# Stepwise edits to a minibinder against mitochondrial glutaredoxin-2

The target is mitochondrial glutaredoxin-2.

Target sequence: MDSRVNITPEEYKAMGDHEKDGATSGSQEQEFVQDIVKNNRVVVFSKTHCPHCDDSKMLLNNMGVDYKTVELDQLKEGSQVQNVLGTITDAKTVPRIFIDGQCVGGNSDLKNLNKTGALKTLLNN

Starting binder sequence: MNLEDVKEMTKILEKIAKDYPEYQEDVIKIMAQYIKQTDDIDIKLLASEKIIKYADILANNPKLSEFERESAKSDKEQYEELYERYKKLQ

All structures and effects on binding described here are computed, and none has been tested by experiment.

## Step 1. K63N + S71D + S74D

With K63N + S71D + S74D, the binder is predicted to bind far better. On helix 4, D71 replaces serine's hydrogen bond to target K47 with a salt bridge, and D74 packs against target T93, which S74 only grazes. Loop position 63 has no lasting target contact either way. The new charge pair plausibly helps, although no edit is isolated. All three are carried forward.

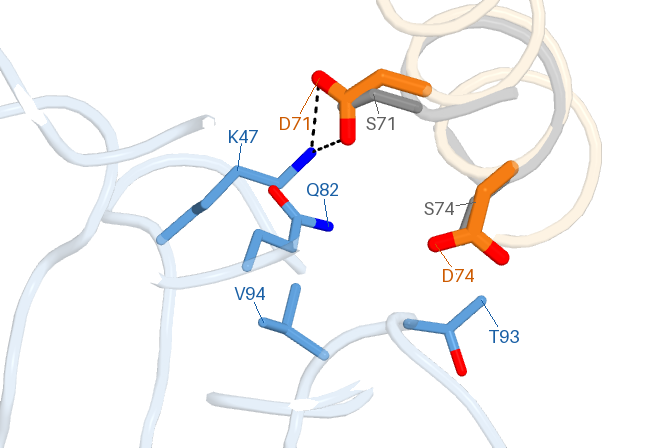
S71D + S74D near target K47, Q82, T93 and V94, with old side chains gray, new ones orange and target residues blue. Here and below, any dashes link polar atoms that lie close in one sampled model; only those that persist from model to model count as bonds in the text.

## Step 2. Q78L

Q78L makes the modelled interaction much weaker. Q78, on helix 4, lies against target P51 and H52 and hydrogen-bonds to the backbone of H52 and V94. Leucine's side chain cannot form such bonds, which may explain why the variant cannot be placed reliably on the target. Glutamine stays.

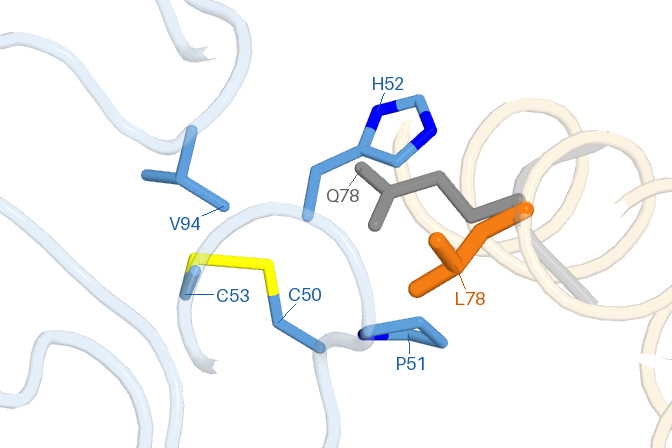
Q78L, superimposed on the earlier pose, beside target P51, H52 and V94.

## Step 3. E14K + I16G + F67E

Predicted binding is far weaker with E14K + I16G + F67E, and the set is dropped. The helix 4 ring of F67 rests on target S79, Q82, N83 and K92, whereas glutamate only brushes N83 and K92. Positions 14 and 16 make no persistent target contact, but glycine could destabilize helix 1, so lost packing may not be the whole cause.

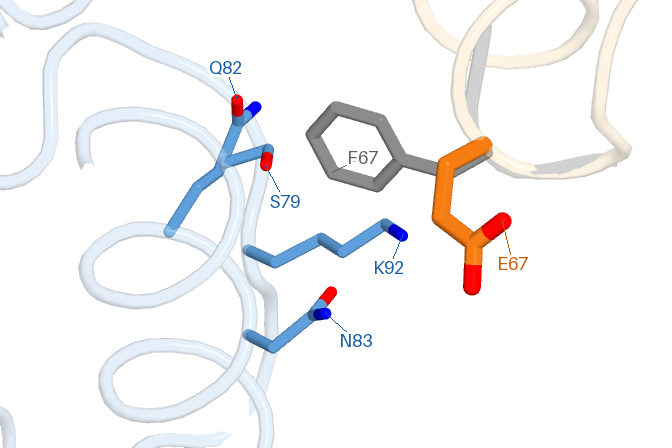
F67E with target S79, Q82, N83 and K92.

## Step 4. I28A + L82T + R85S

The I28A + L82T + R85S variant ranks far below the best design so far and is discarded. Before the edits, I28 on helix 2 just reaches target H49, while on helix 4, L82 packs against target P51 and R85 pairs with target D55. The smaller replacements give up hydrophobic surface and a positive charge together, and no dependable pose emerges.

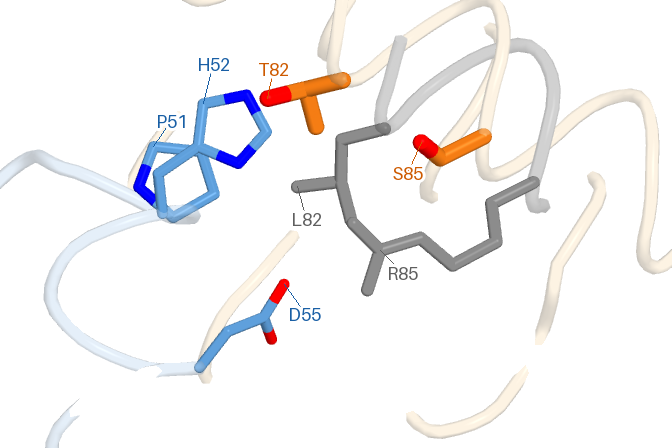
L82T + R85S near target P51, H52 and D55.

## Step 5. D71T

D71T is predicted to bind much worse. Threonine still touches target K47 and hydrogen-bonds to it, but the salt bridge is gone. Binder F67 also loses target N83 and K92, binder D74 loses target T93, and binder E25 approaches the like-charged target D73. New contacts from binder I28 and Y79 to target H49 do not compensate. Aspartate is kept, its charge apparently helping to seat helix 4.

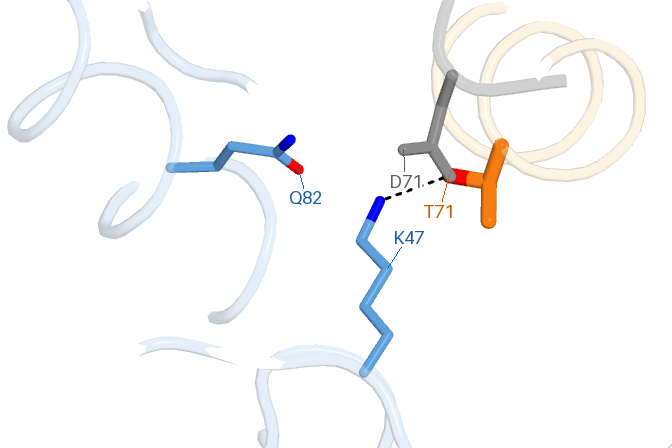
D71T beside target K47 and Q82.

## Step 6. F67N + Q78I + L82F

The modelled interaction weakens sharply with F67N + Q78I + L82F, which is not retained. These helix 4 edits remove the ring by target Q82, the amide bonded to the backbone of target H52 and V94, and the leucine on target P51. The resulting pose is too uncertain to read new contacts from. Step 2 suggests that losing glutamine could be enough.

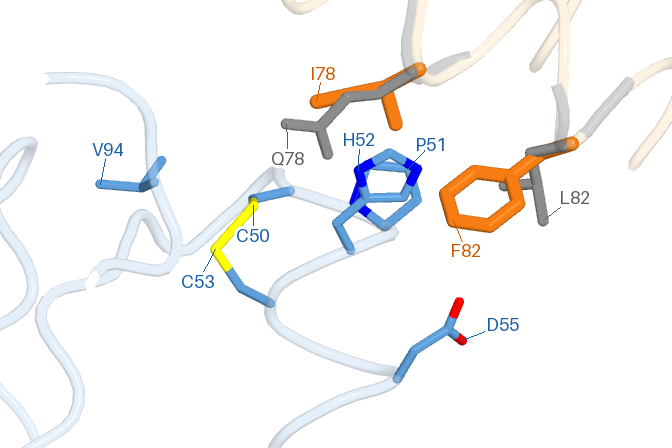
Q78I + L82F, superimposed on the earlier pose, near target P51, H52, D55 and V94.

## Step 7. A47G

With A47G, the design ranks higher and becomes the best design so far. Binder position 47, in helix 3, has no stable target contact as either residue. Elsewhere, binder K29 gains packing on target H49 and a salt bridge to target D73, and binder Y79 gains a hydrogen bond to the H49 backbone. Removing the methyl group may let the helices settle differently, though the contacts do not establish how.

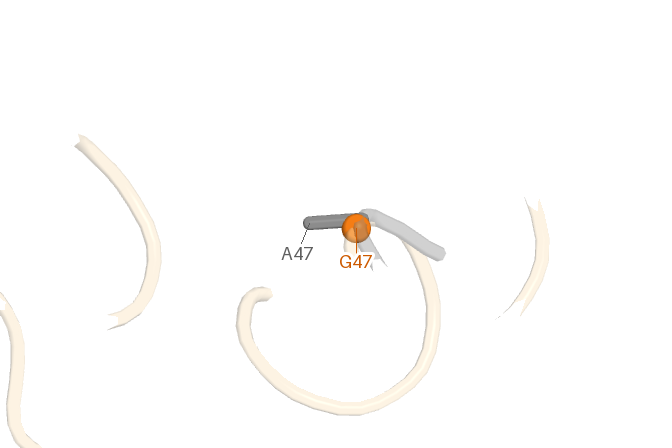
A47G, with no target residue near enough to draw.

## Step 8. F67H

F67H gives weaker predicted binding. Histidine keeps the packing on target S79 and Q82 but loses N83 and K92. A smaller, more polar ring seems to cover this patch less well, and phenylalanine remains.

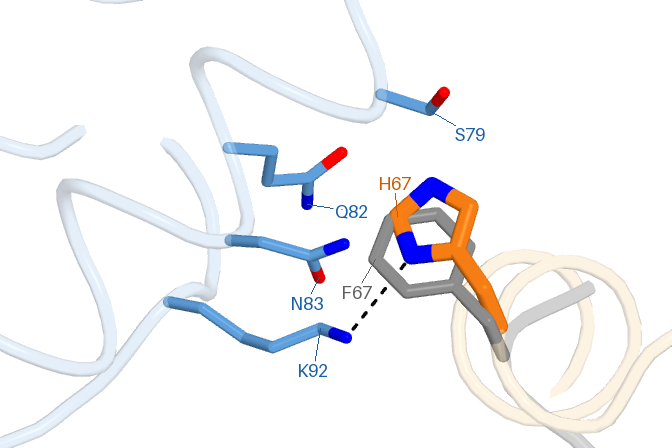
F67H against target S79, Q82, N83 and K92.

## Step 9. M9I

Predicted binding is essentially unchanged by M9I. Neither hydrophobic side chain at this helix 1 position engages the target consistently, which fits the neutral result. The edit is not adopted.

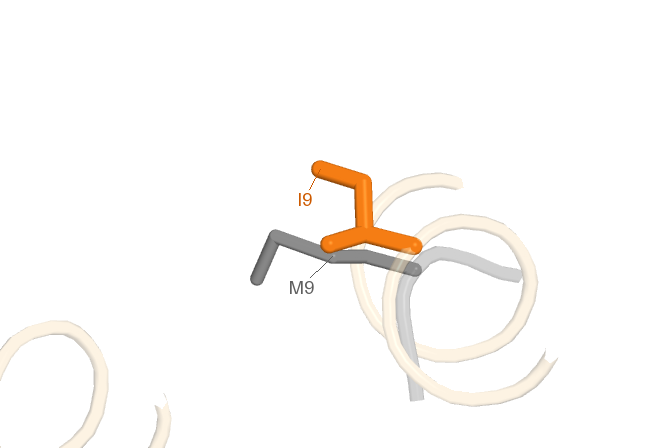
M9I, with no target residue within drawing range.

## Step 10. R85N

The modelled interaction gets weaker with R85N. Arginine reaches from helix 4 to form a salt bridge with target D55, while the shorter, neutral asparagine holds no regular contact. The lost charge pair is the likely cost, and R85 stays.

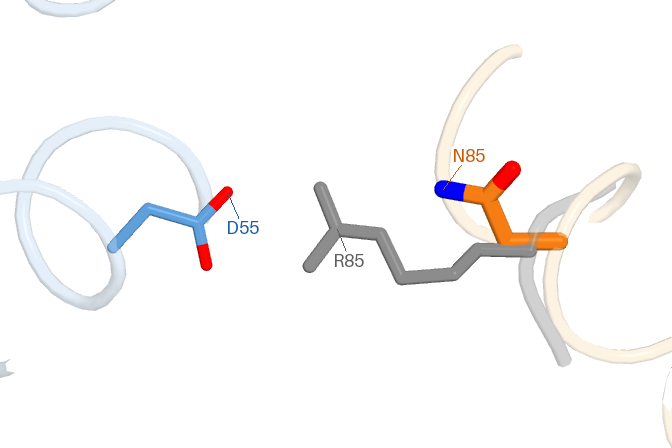
R85N opposite target D55.

## Step 11. D74Q + Q78M + Y79V

D74Q + Q78M + Y79V ranks far lower and is set aside. Along helix 4, Q74 only skims target Q82 and T93. M78 packs on target C50 and V94 without glutamine's backbone hydrogen bonds. V79 still touches target H49 but loses both the bond to its backbone and the packing on P51.

Binder K29 also disengages from target H49 and D73, and binder E81 trades its hydrogen bond to target H52 for packing on P51. Binder D75 gains a salt bridge to target K47, which apparently cannot offset these combined losses.

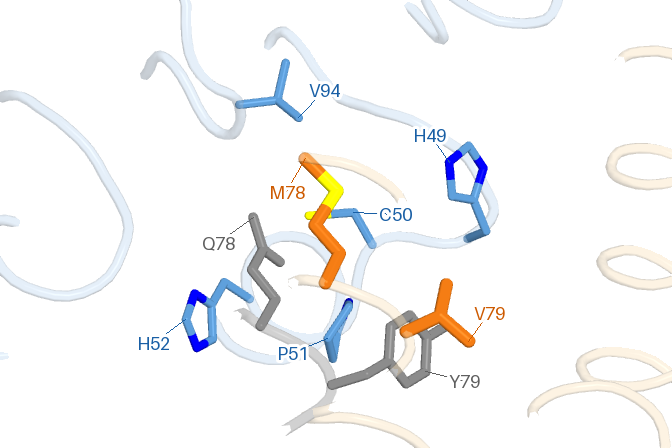
Q78M + Y79V among target H49, C50, P51, H52 and V94.

## Step 12. D74E

D74E is predicted to bind about as well as the best design so far. Glutamate packs on target T93 as aspartate does, suggesting room for either length of acidic side chain. D74 is retained.

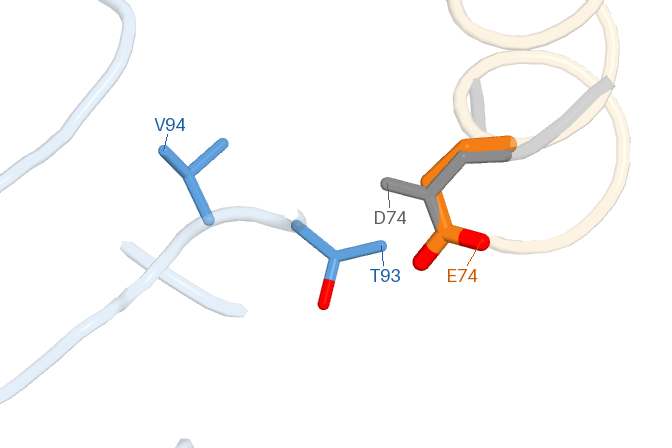
D74E next to target T93 and V94.

## Step 13. K36L

With K36L, predicted binding is much weaker. From helix 2, lysine donates a hydrogen bond to the backbone of target T48 and forms a salt bridge with target D54. Leucine can do neither and makes only glancing contact with D54. This polar site appears to need the charged amine, so lysine is kept.

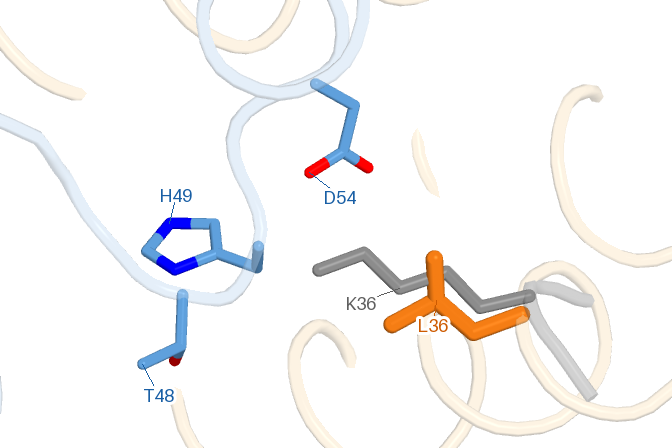
K36L near target T48, H49 and D54.

## Step 14. N63D + Q78D + Y79F

The variant N63D + Q78D + Y79F is predicted to bind far worse and is not kept. Loop position 63 still has no settled target contact. D78 touches target P51 but loses H52 and V94, perhaps because aspartate is shorter and lacks an amide donor. F79 preserves packing on target H49 and P51 without the hydrogen bond to the H49 backbone. This step alone cannot separate the effects.

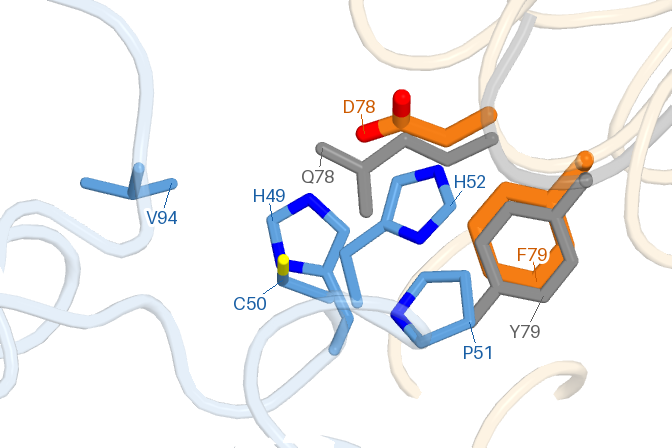
Q78D + Y79F near target H49, P51, H52 and V94.

## Step 15. K36R + D75E + R85E

K36R + D75E + R85E greatly weakens the modelled interaction, and the edits are dropped. R36 keeps the salt bridge to target D54 and packs on target H49, but no longer bonds to the T48 backbone. On helix 4, E75 preserves aspartate's hydrogen bond to H49, while E85 has the wrong charge to pair with target D55. Binder K29 loses its salt bridge to target D73, and binder A32 leaves H49. The charge reversal probably contributes, given step 10.

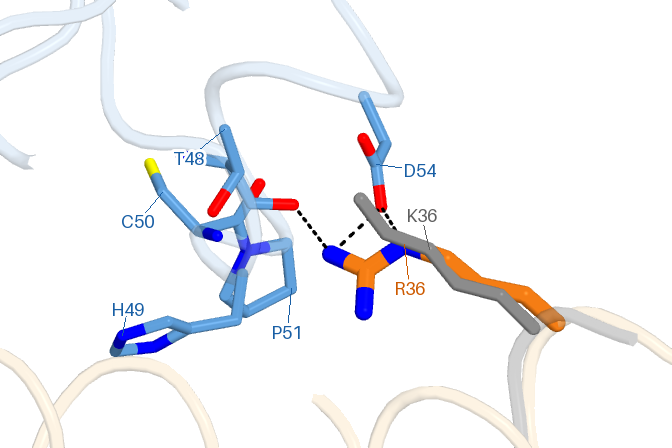
K36R beside target T48, H49 and D54.

## Step 16. K29E + D71N + Y79H

With K29E + D71N + Y79H, the design ranks much lower, so none is carried forward. E29, on helix 2, loses the pairing with target D73 and scarcely reaches target H49. Neutral N71 hydrogen-bonds to target Q82 instead of pairing with target K47. H79 keeps target P51 but lets go of H49. The lost salt bridges are plausible causes, though their shares are unresolved.

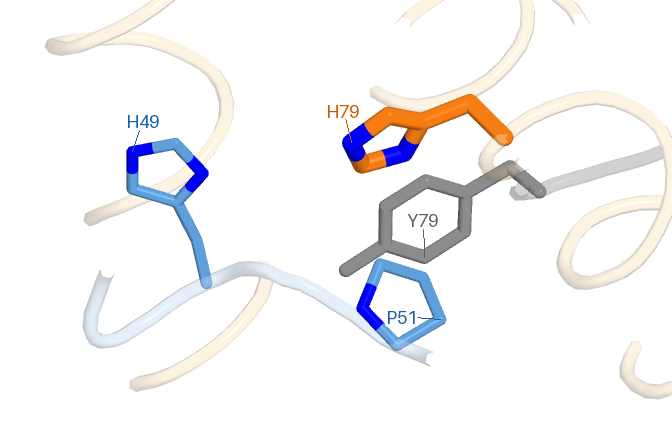
Y79H with target H49 and P51.

## Step 17. Y79F

Y79F alone leaves predicted binding about the same, and tyrosine stays. The ring still packs on target H49 and P51, although the bond to the H49 backbone disappears, as does the one from binder E81 to target H52. The hydroxyl therefore seems dispensable, which points to Q78D as the likelier cause in step 14.

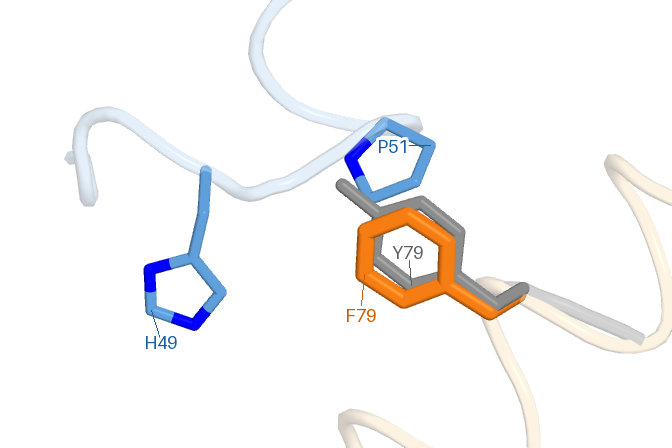
Y79F against target H49 and P51.

## Step 18. D71E

The modelled interaction is weaker with D71E, and aspartate is retained. Glutamate keeps the salt bridge to target K47 and adds a hydrogen bond to target Q82, so the contacts do not explain the decline. The longer, more flexible side chain may fit less well.

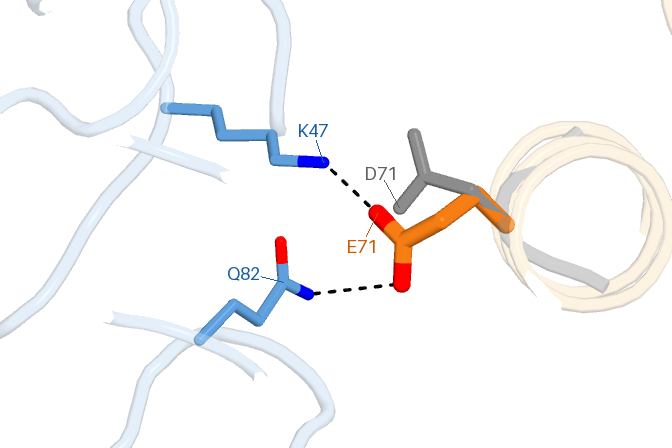
D71E near target K47 and Q82.

## What the predictions favor

The best design overall comes from step 7. It carries A47G + K63N + S71D + S74D, has a confidently modelled interface and is predicted to bind far better than the starting binder.

Final binder sequence: MNLEDVKEMTKILEKIAKDYPEYQEDVIKIMAQYIKQTDDIDIKLLGSEKIIKYADILANNPNLSEFEREDAKDDKEQYEELYERYKKLQ

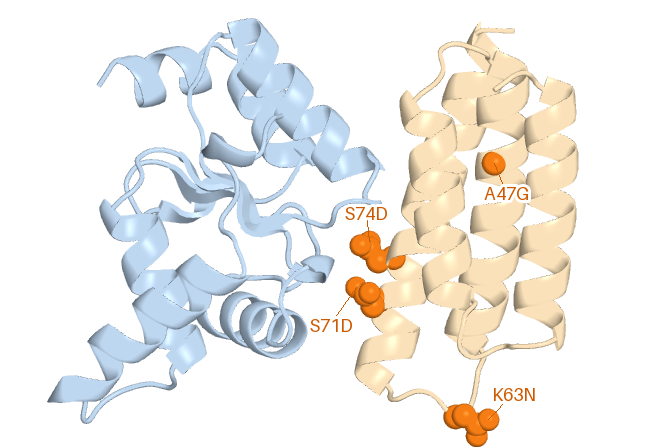
The final complex, with the target pale blue, the binder pale orange and side chains that differ from the start as orange spheres.

The predictions favor a binder that surrounds target H49, P51 and H52 using helices 2 and 4. Binder Q78 supplies an amide for the target backbone, and position 79 accepts tyrosine or phenylalanine against H49 and P51. Binder A32, D75, E81 and L82 complete this patch, though none is tested alone. Phenylalanine is preferred at binder position 67, over target S79, Q82, N83 and K92.

Around these contacts, the models favor matched charges: binder D71 with target K47, binder K36 with target D54, and binder R85 with target D55. Binder K29 with target D73 fits the pattern on less direct evidence. Either acidic residue serves at binder position 74, and glycine at binder position 47 appears to help indirectly.

The changes to avoid, by these predictions, are neutralizing or reversing the paired charges, lengthening D71, placing a smaller polar residue at 67, and replacing K36 or Q78 with a hydrophobic side chain.